Scientist: The target is a bacterial ChsH2 C-terminal OB-fold domain-containing protein: MRREHFGERVTGTVYTETVVHLAPEAFAKDVPYQVVIVTLEDGTRITGRMVDDRVSIGDPVERVDVHDEVPFFQKAPSQLT

The starting antibody Fv, numbered sequentially along each chain, is: VH: QVQLQESGPGLVKPSETLSLTCTVSGFSLSIYKVHWVRQAPGKGLEWLGVISVSGYKSYNTPFTSRLTISVDTSKNQFSLKLSSVTAADTAVYYCARAGSLSDSHWGQGTLVTVSS VL: EIVLTQSPDFQSVTPKEKVTITCRASQSVGDDLHWYQQKPDQSPKLLIKHASELESGIPSRFSGSGSGTDFTLTINSLEAEDAATYYCQQTRDYPRTFGQGTKLEIK

Structure prediction before any mutation:
Amino acid sequence: MRREHFGERVTGTVYTETVVHLAPEAFAKDVPYQVVIVTLEDGTRITGRMVDDRVSIGDPVERVDVHDEVPFFQKAPSQLT
Amino acid sequence: QVQLQESGPGLVKPSETLSLTCTVSGFSLSIYKVHWVRQAPGKGLEWLGVISVSGYKSYNTPFTSRLTISVDTSKNQFSLKLSSVTAADTAVYYCARAGSLSDSHWGQGTLVTVSS
Amino acid sequence: EIVLTQSPDFQSVTPKEKVTITCRASQSVGDDLHWYQQKPDQSPKLLIKHASELESGIPSRFSGSGSGTDFTLTINSLEAEDAATYYCQQTRDYPRTFGQGTKLEIK
């Protein structure tokens, strides 16, 4: 059974990102994947990985899972003005 | 090797529920989403929705009241249910792993015909 | 929701000629615009990702350009096997959307 919630909703903005093309053996079949640093709404920054989406600096994201202590994010719904 | 394969009954009566299964292999369910797309005969591609094993779901607007997408990780299966079908729901249904940095993988598609 | 409009809907073309297909988005999608090729009775096949990145295994006669709202798929020297329907897709926002398709036939 997978948890569908992490308690509080965790949202933020991509501060920086990079694409990993070469990874340790445990993650080798996941490459390429995108690692992000996310500025949360409270101003703190955390590192995580994207789930299936590609994002750019400044994009809104939300945490959808924590797997093996790694936060996973997806692109948040657009809040375009 | 990444594989996705759709399966289901092919024929569904009007007003009933269309049910499909997508069996997957060769990729981590924790890091990829599965999308459902359909194509009516002679028509274009229509995105239906997406699911991740973490519980994220999003449905295309016309389908929000009729569509349910789910996952059973113990069987490596994703499911689609579309209720109250009409002839307009006749289409080839695809499941896909798409939108990653590297590549896109689609199932072969399964035709579902809605007919009395 | 982001609407993608392709042009033309249909084109009959002579082999070896250059073909251009356009896709216009109703709002900016940045470079989150992708091109698929679909032949009869087959699943869609990704050609170009992120506006201009050629997918592995796709012939170099295919290229893509554009950003924001206006995008172009180009086939620089059409071959008979390129007769197919072409779709653009945006992945900027959910719901993901496709263009209506452009059917290419050989004269």

All structures and binding effects here are computed predictions, not laboratory measurements.

What happens with heavy-chain Tyr56 to Arg and Leu101 to Tyr, plus light-chain Asp31 to Ser?

Colleague: Tyr56 rests on target Gln74, Leu101 on target Val19, Tyr33, Gln34 and Arg54, and Asp31 grazes that arginine. The candidate shows a predicted loss. It has no reliable pose, so contacts cannot explain why.

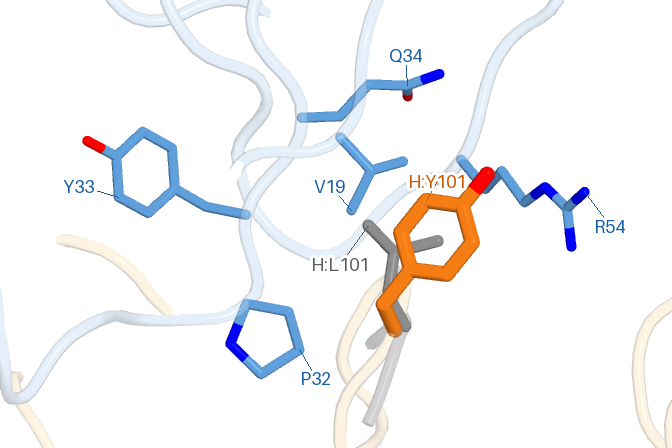
Heavy-chain Leu101 to Tyr near target Tyr33 and Arg54, with the old side chain gray, the new orange and target residues blue. The close-ups each come from a single predicted structure, whose polar contacts are dashed; the description keeps to bonds found in a majority of the models.

Scientist: And heavy-chain Ile31 to Val, Tyr56 to Trp and Ser58 to Tyr?

Colleague: Ile31 touches target Asp30 and Phe72 and shares a backbone hydrogen bond with Asp52. Tyr56 meets target Gln74, while Ser58 has no steady partner. This is predicted to improve binding and becomes the parent. Val31 keeps only the backbone bond, Trp56 adds a hydrogen bond to target Glu62, and Tyr58 reaches target Pro77. Light-chain Asp93 also engages target Ser78. The larger aromatics may cover more surface, though no substitution is isolated.

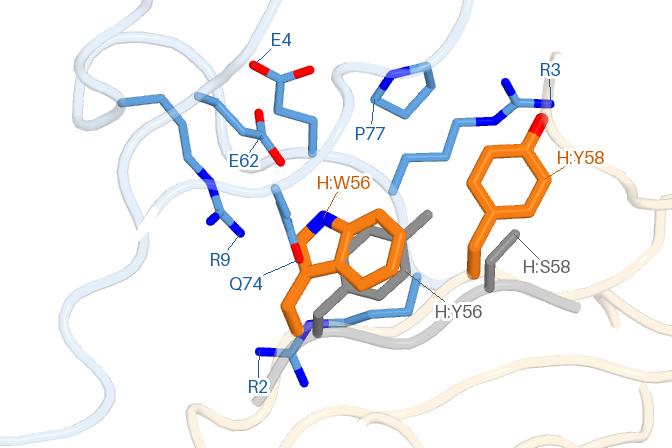
Heavy-chain Tyr56 to Trp and Ser58 to Tyr, with target Glu62, Gln74 and Pro77.

Scientist: What about heavy-chain Tyr32 to Trp, Gly99 to Asn and Ser100 to Lys?

Colleague: Tyr32 lies against target Asp52, Gly99 brushes it, and Ser100 hydrogen-bonds to the target's Arg54 backbone. A loss is predicted. Trp32 leaves Asp52, and Lys100 trades the bond for packing on target Asp53 and Arg54. It also approaches target Lys75, which probably repels it.

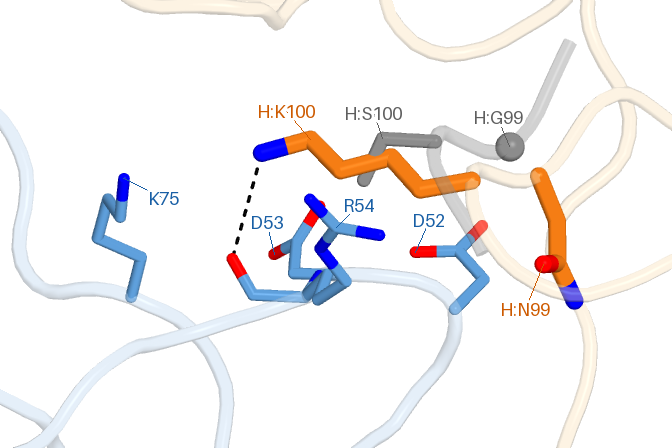
Heavy-chain Ser100 to Lys and Gly99 to Asn, with target Asp52, Arg54 and Lys75.

Scientist: How does heavy-chain Leu29 to Pro fare?

Colleague: Leu29 has no lasting target contact. The substitution brings a predicted gain and is carried forward. Pro29 meets target Asp30, heavy-chain Val31 reaches target Val51 and His67, and heavy-chain Lys57 pairs backbones with target Glu4. Proline restricts the backbone, so it may favor a loop shape that fits better.

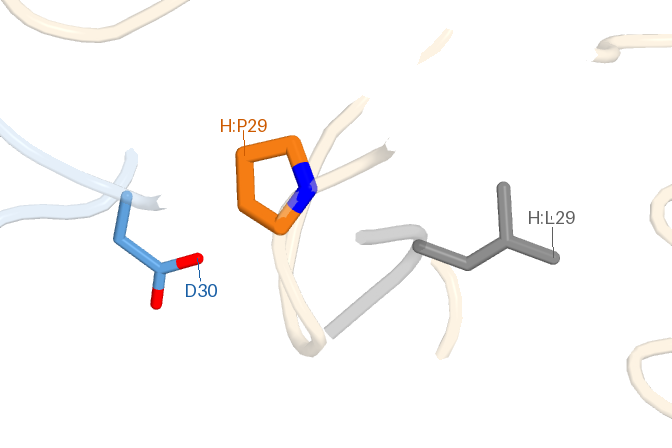
Heavy-chain Leu29 to Pro beside target Asp30, with the old binder laid onto the new pose.

Scientist: And heavy-chain Ser54 to Arg and Tyr58 to Lys, with light-chain Thr91 to Ser?

Colleague: Ser54 bonds to the target's Val64 backbone and touches Asp65, Tyr58 lies against target Arg2 and Pro77, and the Thr91 backbone bonds to target Lys75. The predicted loss is large. The pose shifts, Arg54 keeps only Asp65, and the other two disengage. Arginine may be too bulky here, and lysine may be unwelcome near Arg2.

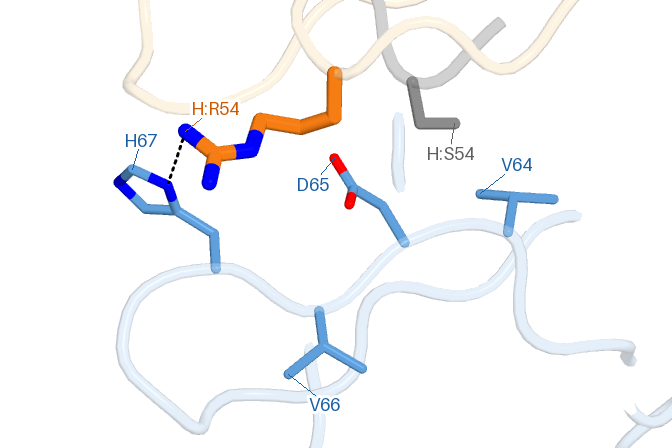
Heavy-chain Ser54 to Arg, with target Val64 and Asp65.

Scientist: What of heavy-chain Tyr58 to Asp with light-chain Arg92 to Tyr?

Colleague: Tyr58 contacts target Arg2 and Pro77, while Arg92 forms a salt bridge with target Asp59 but sits near positive Lys75. The pair is predicted to impair binding. Asp58 forms salt bridges with target Arg2 and Arg3, and Tyr92 only skims Lys75. The new charge pairs apparently fail to repay the lost ring packing and Asp59 bridge.

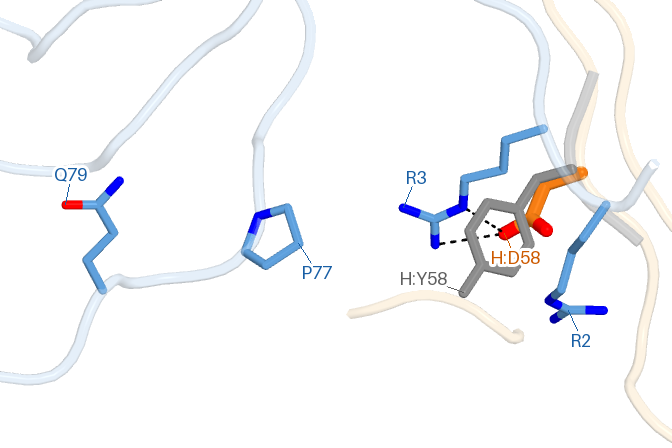
Heavy-chain Tyr58 to Asp, with target Arg2, Arg3 and Pro77.

Scientist: Suppose the substitutions are heavy-chain Pro29 to Val, Ser52 to Arg and Ser100 to Arg?

Colleague: Pro29 touches target Asp30, Ser52 grazes target Val64, and Ser100 bonds to the target's Asp52 backbone. The result is a predicted loss. Val29 disengages and Arg52 forms a salt bridge with target Asp52. Arg100 finds new backbone bonds but nears positive target Arg49. The pose shifts, perhaps to accommodate both arginines, and heavy-chain contacts with target His67 are lost.

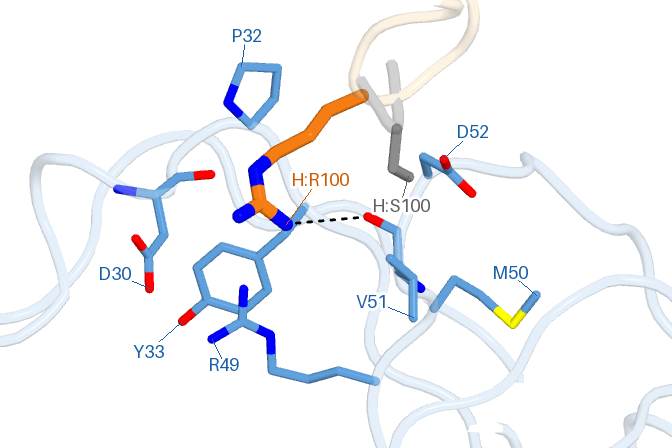
Heavy-chain Ser100 to Arg, with target Asp30, Arg49 and Val51.

Scientist: And light-chain His34 to Asn with Asp93 to Thr?

Colleague: His34 has no steady partner, whereas Asp93 hydrogen-bonds to both the backbone and side chain of target Ser78. This candidate is predicted to impair binding. Asn34 stays unengaged and Thr93 merely brushes target Pro77, so the missing Ser78 bonds are the likeliest cause.

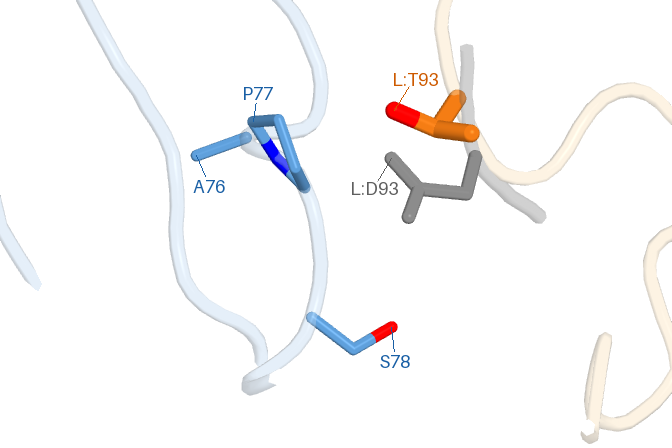
Light-chain Asp93 to Thr, with target Pro77 and Ser78.

Scientist: What follows from heavy-chain Ser30 to Arg, Tyr59 to Trp and Leu101 to Pro?

Colleague: Ser30 bonds to target His67, Tyr59 pairs backbones with target Arg2, and Leu101 sits among target Val19, Tyr33, Gln34 and Arg54. A large loss is predicted. Arg30 and Trp59 preserve those bonds, but Pro101 gives up Gln34 and Arg54 while picking up target Pro32. Proline may lack leucine's reach or distort the loop.

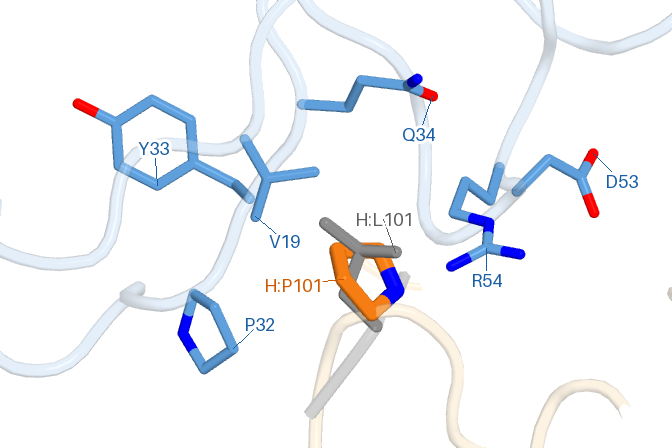
Heavy-chain Leu101 to Pro, with target Pro32, Tyr33, Gln34 and Arg54.

Scientist: How about heavy-chain Ser52 to Gly alone?

Colleague: Ser52 makes only a glancing contact with target Val64. The predicted loss is large. Gly52 has no stable contact, heavy-chain Ser30 and Val31 lose their packing on target His67, and Val31 also leaves target Val51. Serine may support the surrounding loops, since its direct contact explains little.

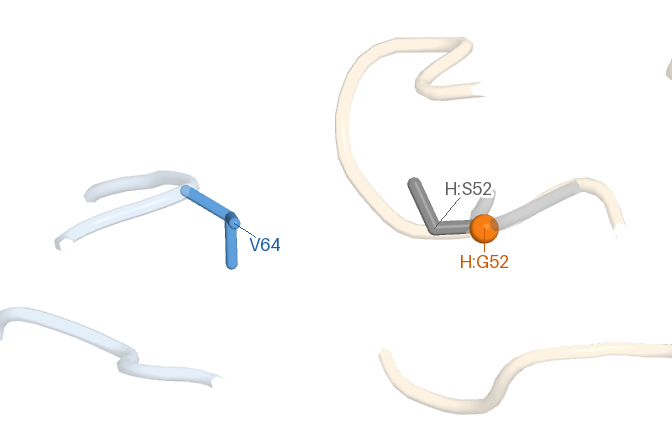
Heavy-chain Ser52 to Gly beside target Val64.

Scientist: And heavy-chain Lys33 to Gly?

Colleague: Lys33 lies against target Val51 and Gln74, hydrogen-bonding to the latter. Removing its side chain is predicted to impair binding severely. Gly33 holds neither partner, and neighboring packing on target His67 disappears. Lysine probably suits this spot because its long carbon stem packs while its tip bonds.

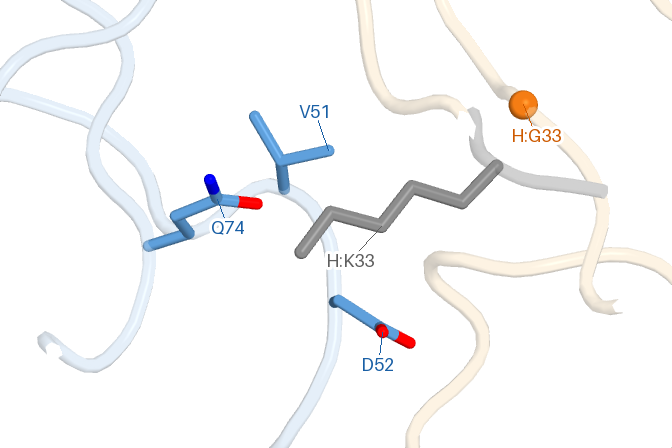
Heavy-chain Lys33 to Gly, with target Val51, Asp52 and Gln74.

Scientist: What about heavy-chain Ser30 to Pro with Ser102 to Arg?

Colleague: Ser30 bonds to target His67, and Ser102 has no consistent partner. There is a predicted gain, making this the parent. Pro30 gives up the bond but nestles against His67 and target Phe72, while Arg102 reaches target Asp30. Proline against aromatic rings and a positive side chain near an acidic one could each help.

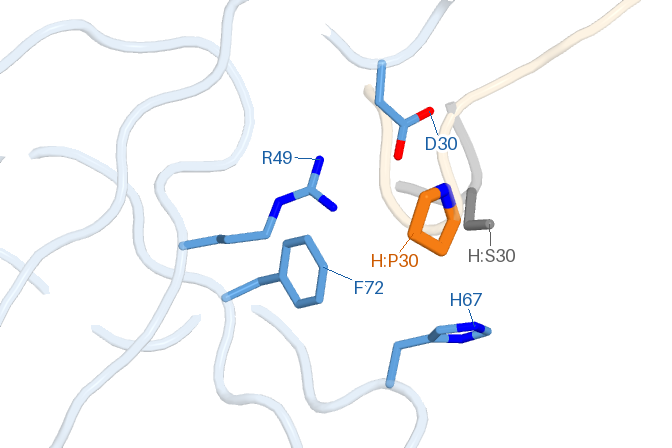
Heavy-chain Ser30 to Pro, with target His67 and Phe72.

Scientist: What does heavy-chain Ser52 to Phe do?

Colleague: Ser52 still just brushes target Val64. The substitution gives a large predicted loss. Phe52 contacts target Val51, Val64 and Gln74, but heavy-chain Phe27, Pro30 and Val31 lose target Lys29, Phe72 and Asp65, respectively. In this parent, the ring seems to gain its contacts at the neighboring loop's expense.

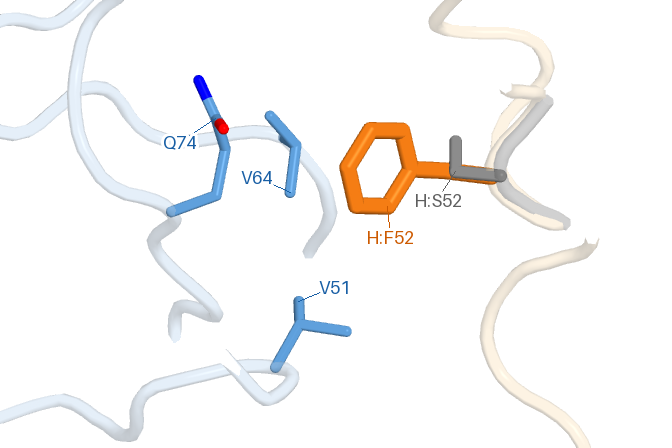
Heavy-chain Ser52 to Phe, with target Val51, Val64 and Gln74.

Scientist: And light-chain Thr91 to Ser by itself?

Colleague: Thr91 now scarcely reaches target Asp53. Predicted binding is essentially unchanged. Ser91 only skims target Lys75, suggesting that threonine's extra methyl group contributes little.

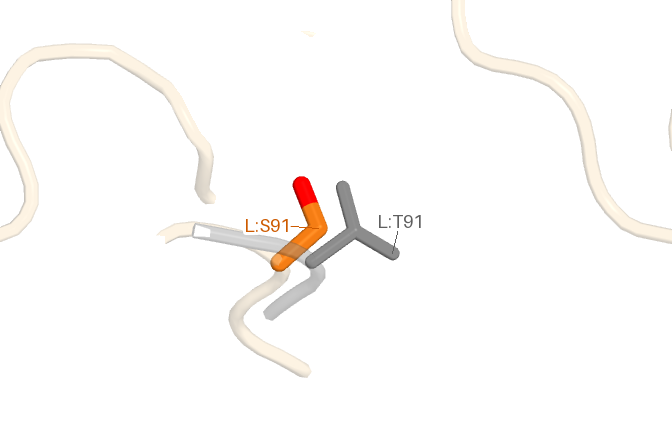
Light-chain Thr91 to Ser, with no target residue close enough to draw.

Scientist: How do heavy-chain Ser52 to Gly, Ala98 to Val and Arg102 to Gln fare together?

Colleague: Ser52 grazes target Val64, Ala98 grazes target Asp52, and Arg102 rests on target Asp30. The substitutions are predicted to impair binding. Gly52 disengages, Val98 adds no contact, and Gln102 bonds to the target's Pro32 backbone. Heavy-chain Pro30 loses target Phe72. Glycine is a plausible cause, given its earlier effect alone.

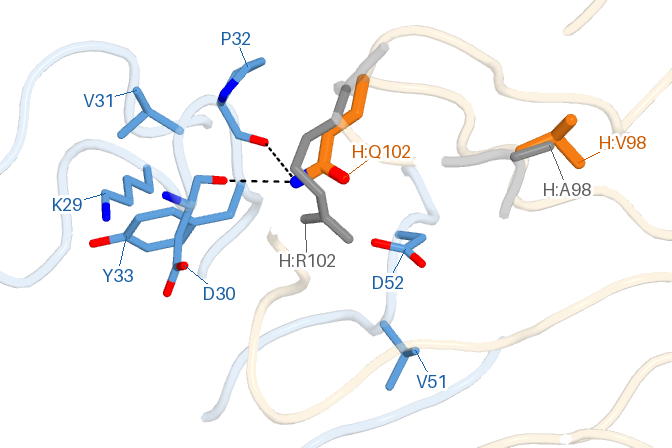
Heavy-chain Arg102 to Gln and Ala98 to Val, with target Asp30, Pro32 and Asp52.

Scientist: And heavy-chain Ser52 to Phe and Gly99 to Ser, with light-chain Glu55 to Val?

Colleague: Ser52 and Gly99 lightly touch target Val64 and Asp52, respectively, and Glu55 has no steady partner. Predicted binding stays about level, so the parent remains. Phe52 packs as before, while Ser99 hydrogen-bonds to the target's Asp52 backbone. The companion substitutions apparently offset phenylalanine's cost, perhaps through that bond, though Val55 could contribute.

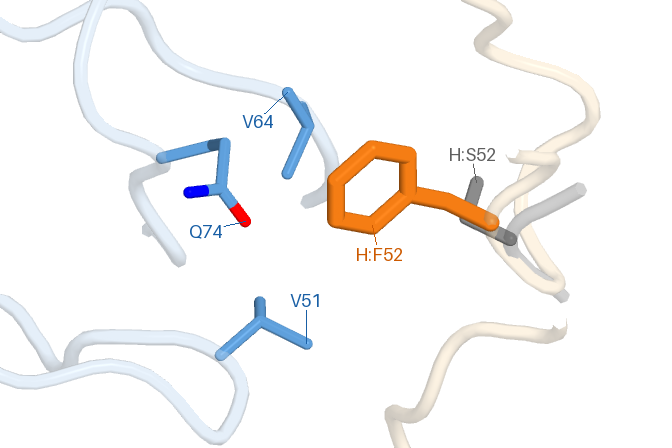
Heavy-chain Ser52 to Phe among target Val51, Val64 and Gln74.

Scientist: What about heavy-chain Ser54 to Gly with light-chain Asp93 to Lys?

Colleague: Ser54 touches target Phe6 and Asp65 and bonds to the Val64 backbone, while Asp93 bonds to target Ser78. The candidate shows a predicted loss. Gly54 retains only faint contacts, and Lys93 just reaches target Gln79. Losing hydrogen bonds at both sites probably accounts for it.

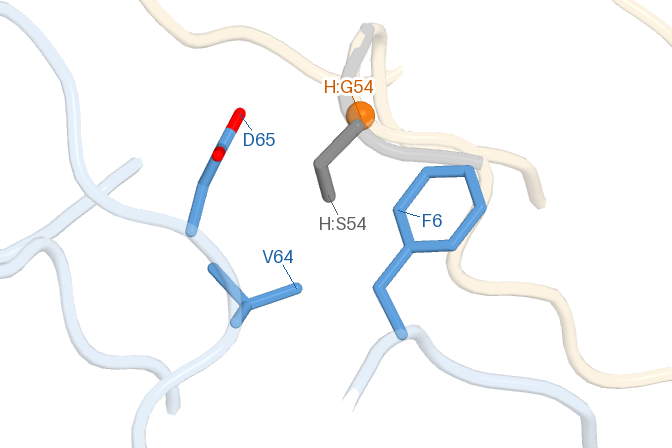
Heavy-chain Ser54 to Gly, with target Phe6, Val64 and Asp65.

Scientist: Which candidate is best overall?

Colleague: The one carrying heavy-chain Leu29 to Pro, Ser30 to Pro, Ile31 to Val, Tyr56 to Trp, Ser58 to Tyr and Ser102 to Arg. It shows a large predicted gain over the start, with a confidently modelled interface: VH: QVQLQESGPGLVKPSETLSLTCTVSGFSPPVYKVHWVRQAPGKGLEWLGVISVSGWKYYNTPFTSRLTISVDTSKNQFSLKLSSVTAADTAVYYCARAGSLRDSHWGQGTLVTVSS VL: EIVLTQSPDFQSVTPKEKVTITCRASQSVGDDLHWYQQKPDQSPKLLIKHASELESGIPSRFSGSGSGTDFTLTINSLEAEDAATYYCQQTRDYPRTFGQGTKLEIK

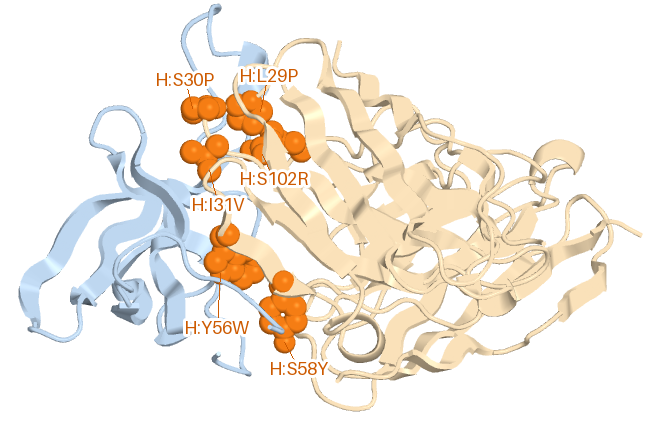
The whole final complex, with the target pale blue, the binder pale orange and substituted side chains as orange spheres.

Scientist: So what does this target want from a binder?

Colleague: In the heavy chain, the predictions favor proline at 29, compact nonpolar residues at 30 and 31 against target His67, Phe72 and Val51, and lysine at 33 reaching target Asp52 and Gln74. They favor serines at 54 and 100 that bond to target backbone, and aromatics at 56 and 58, in a stretch that pairs with the target's N-terminal backbone. Leucine suits 101, against target Tyr33 and Gln34, with arginine at 102 near target Asp30.

In the light chain, they favor Asp93 bonding to target Ser78. The best candidate also keeps complementary charges there: Asp31 and Glu53 with target Arg54, Asp32 with target Lys75, and Arg96 with target Asp53.

They disfavor glycine at heavy-chain 33, and glycine or phenylalanine alone at heavy-chain 52. Less certainly, since these come in combinations, they disfavor long positive side chains at heavy-chain 54, 58 and 100, and proline at 101. New contacts tend not to pay when they displace existing packing and hydrogen bonds.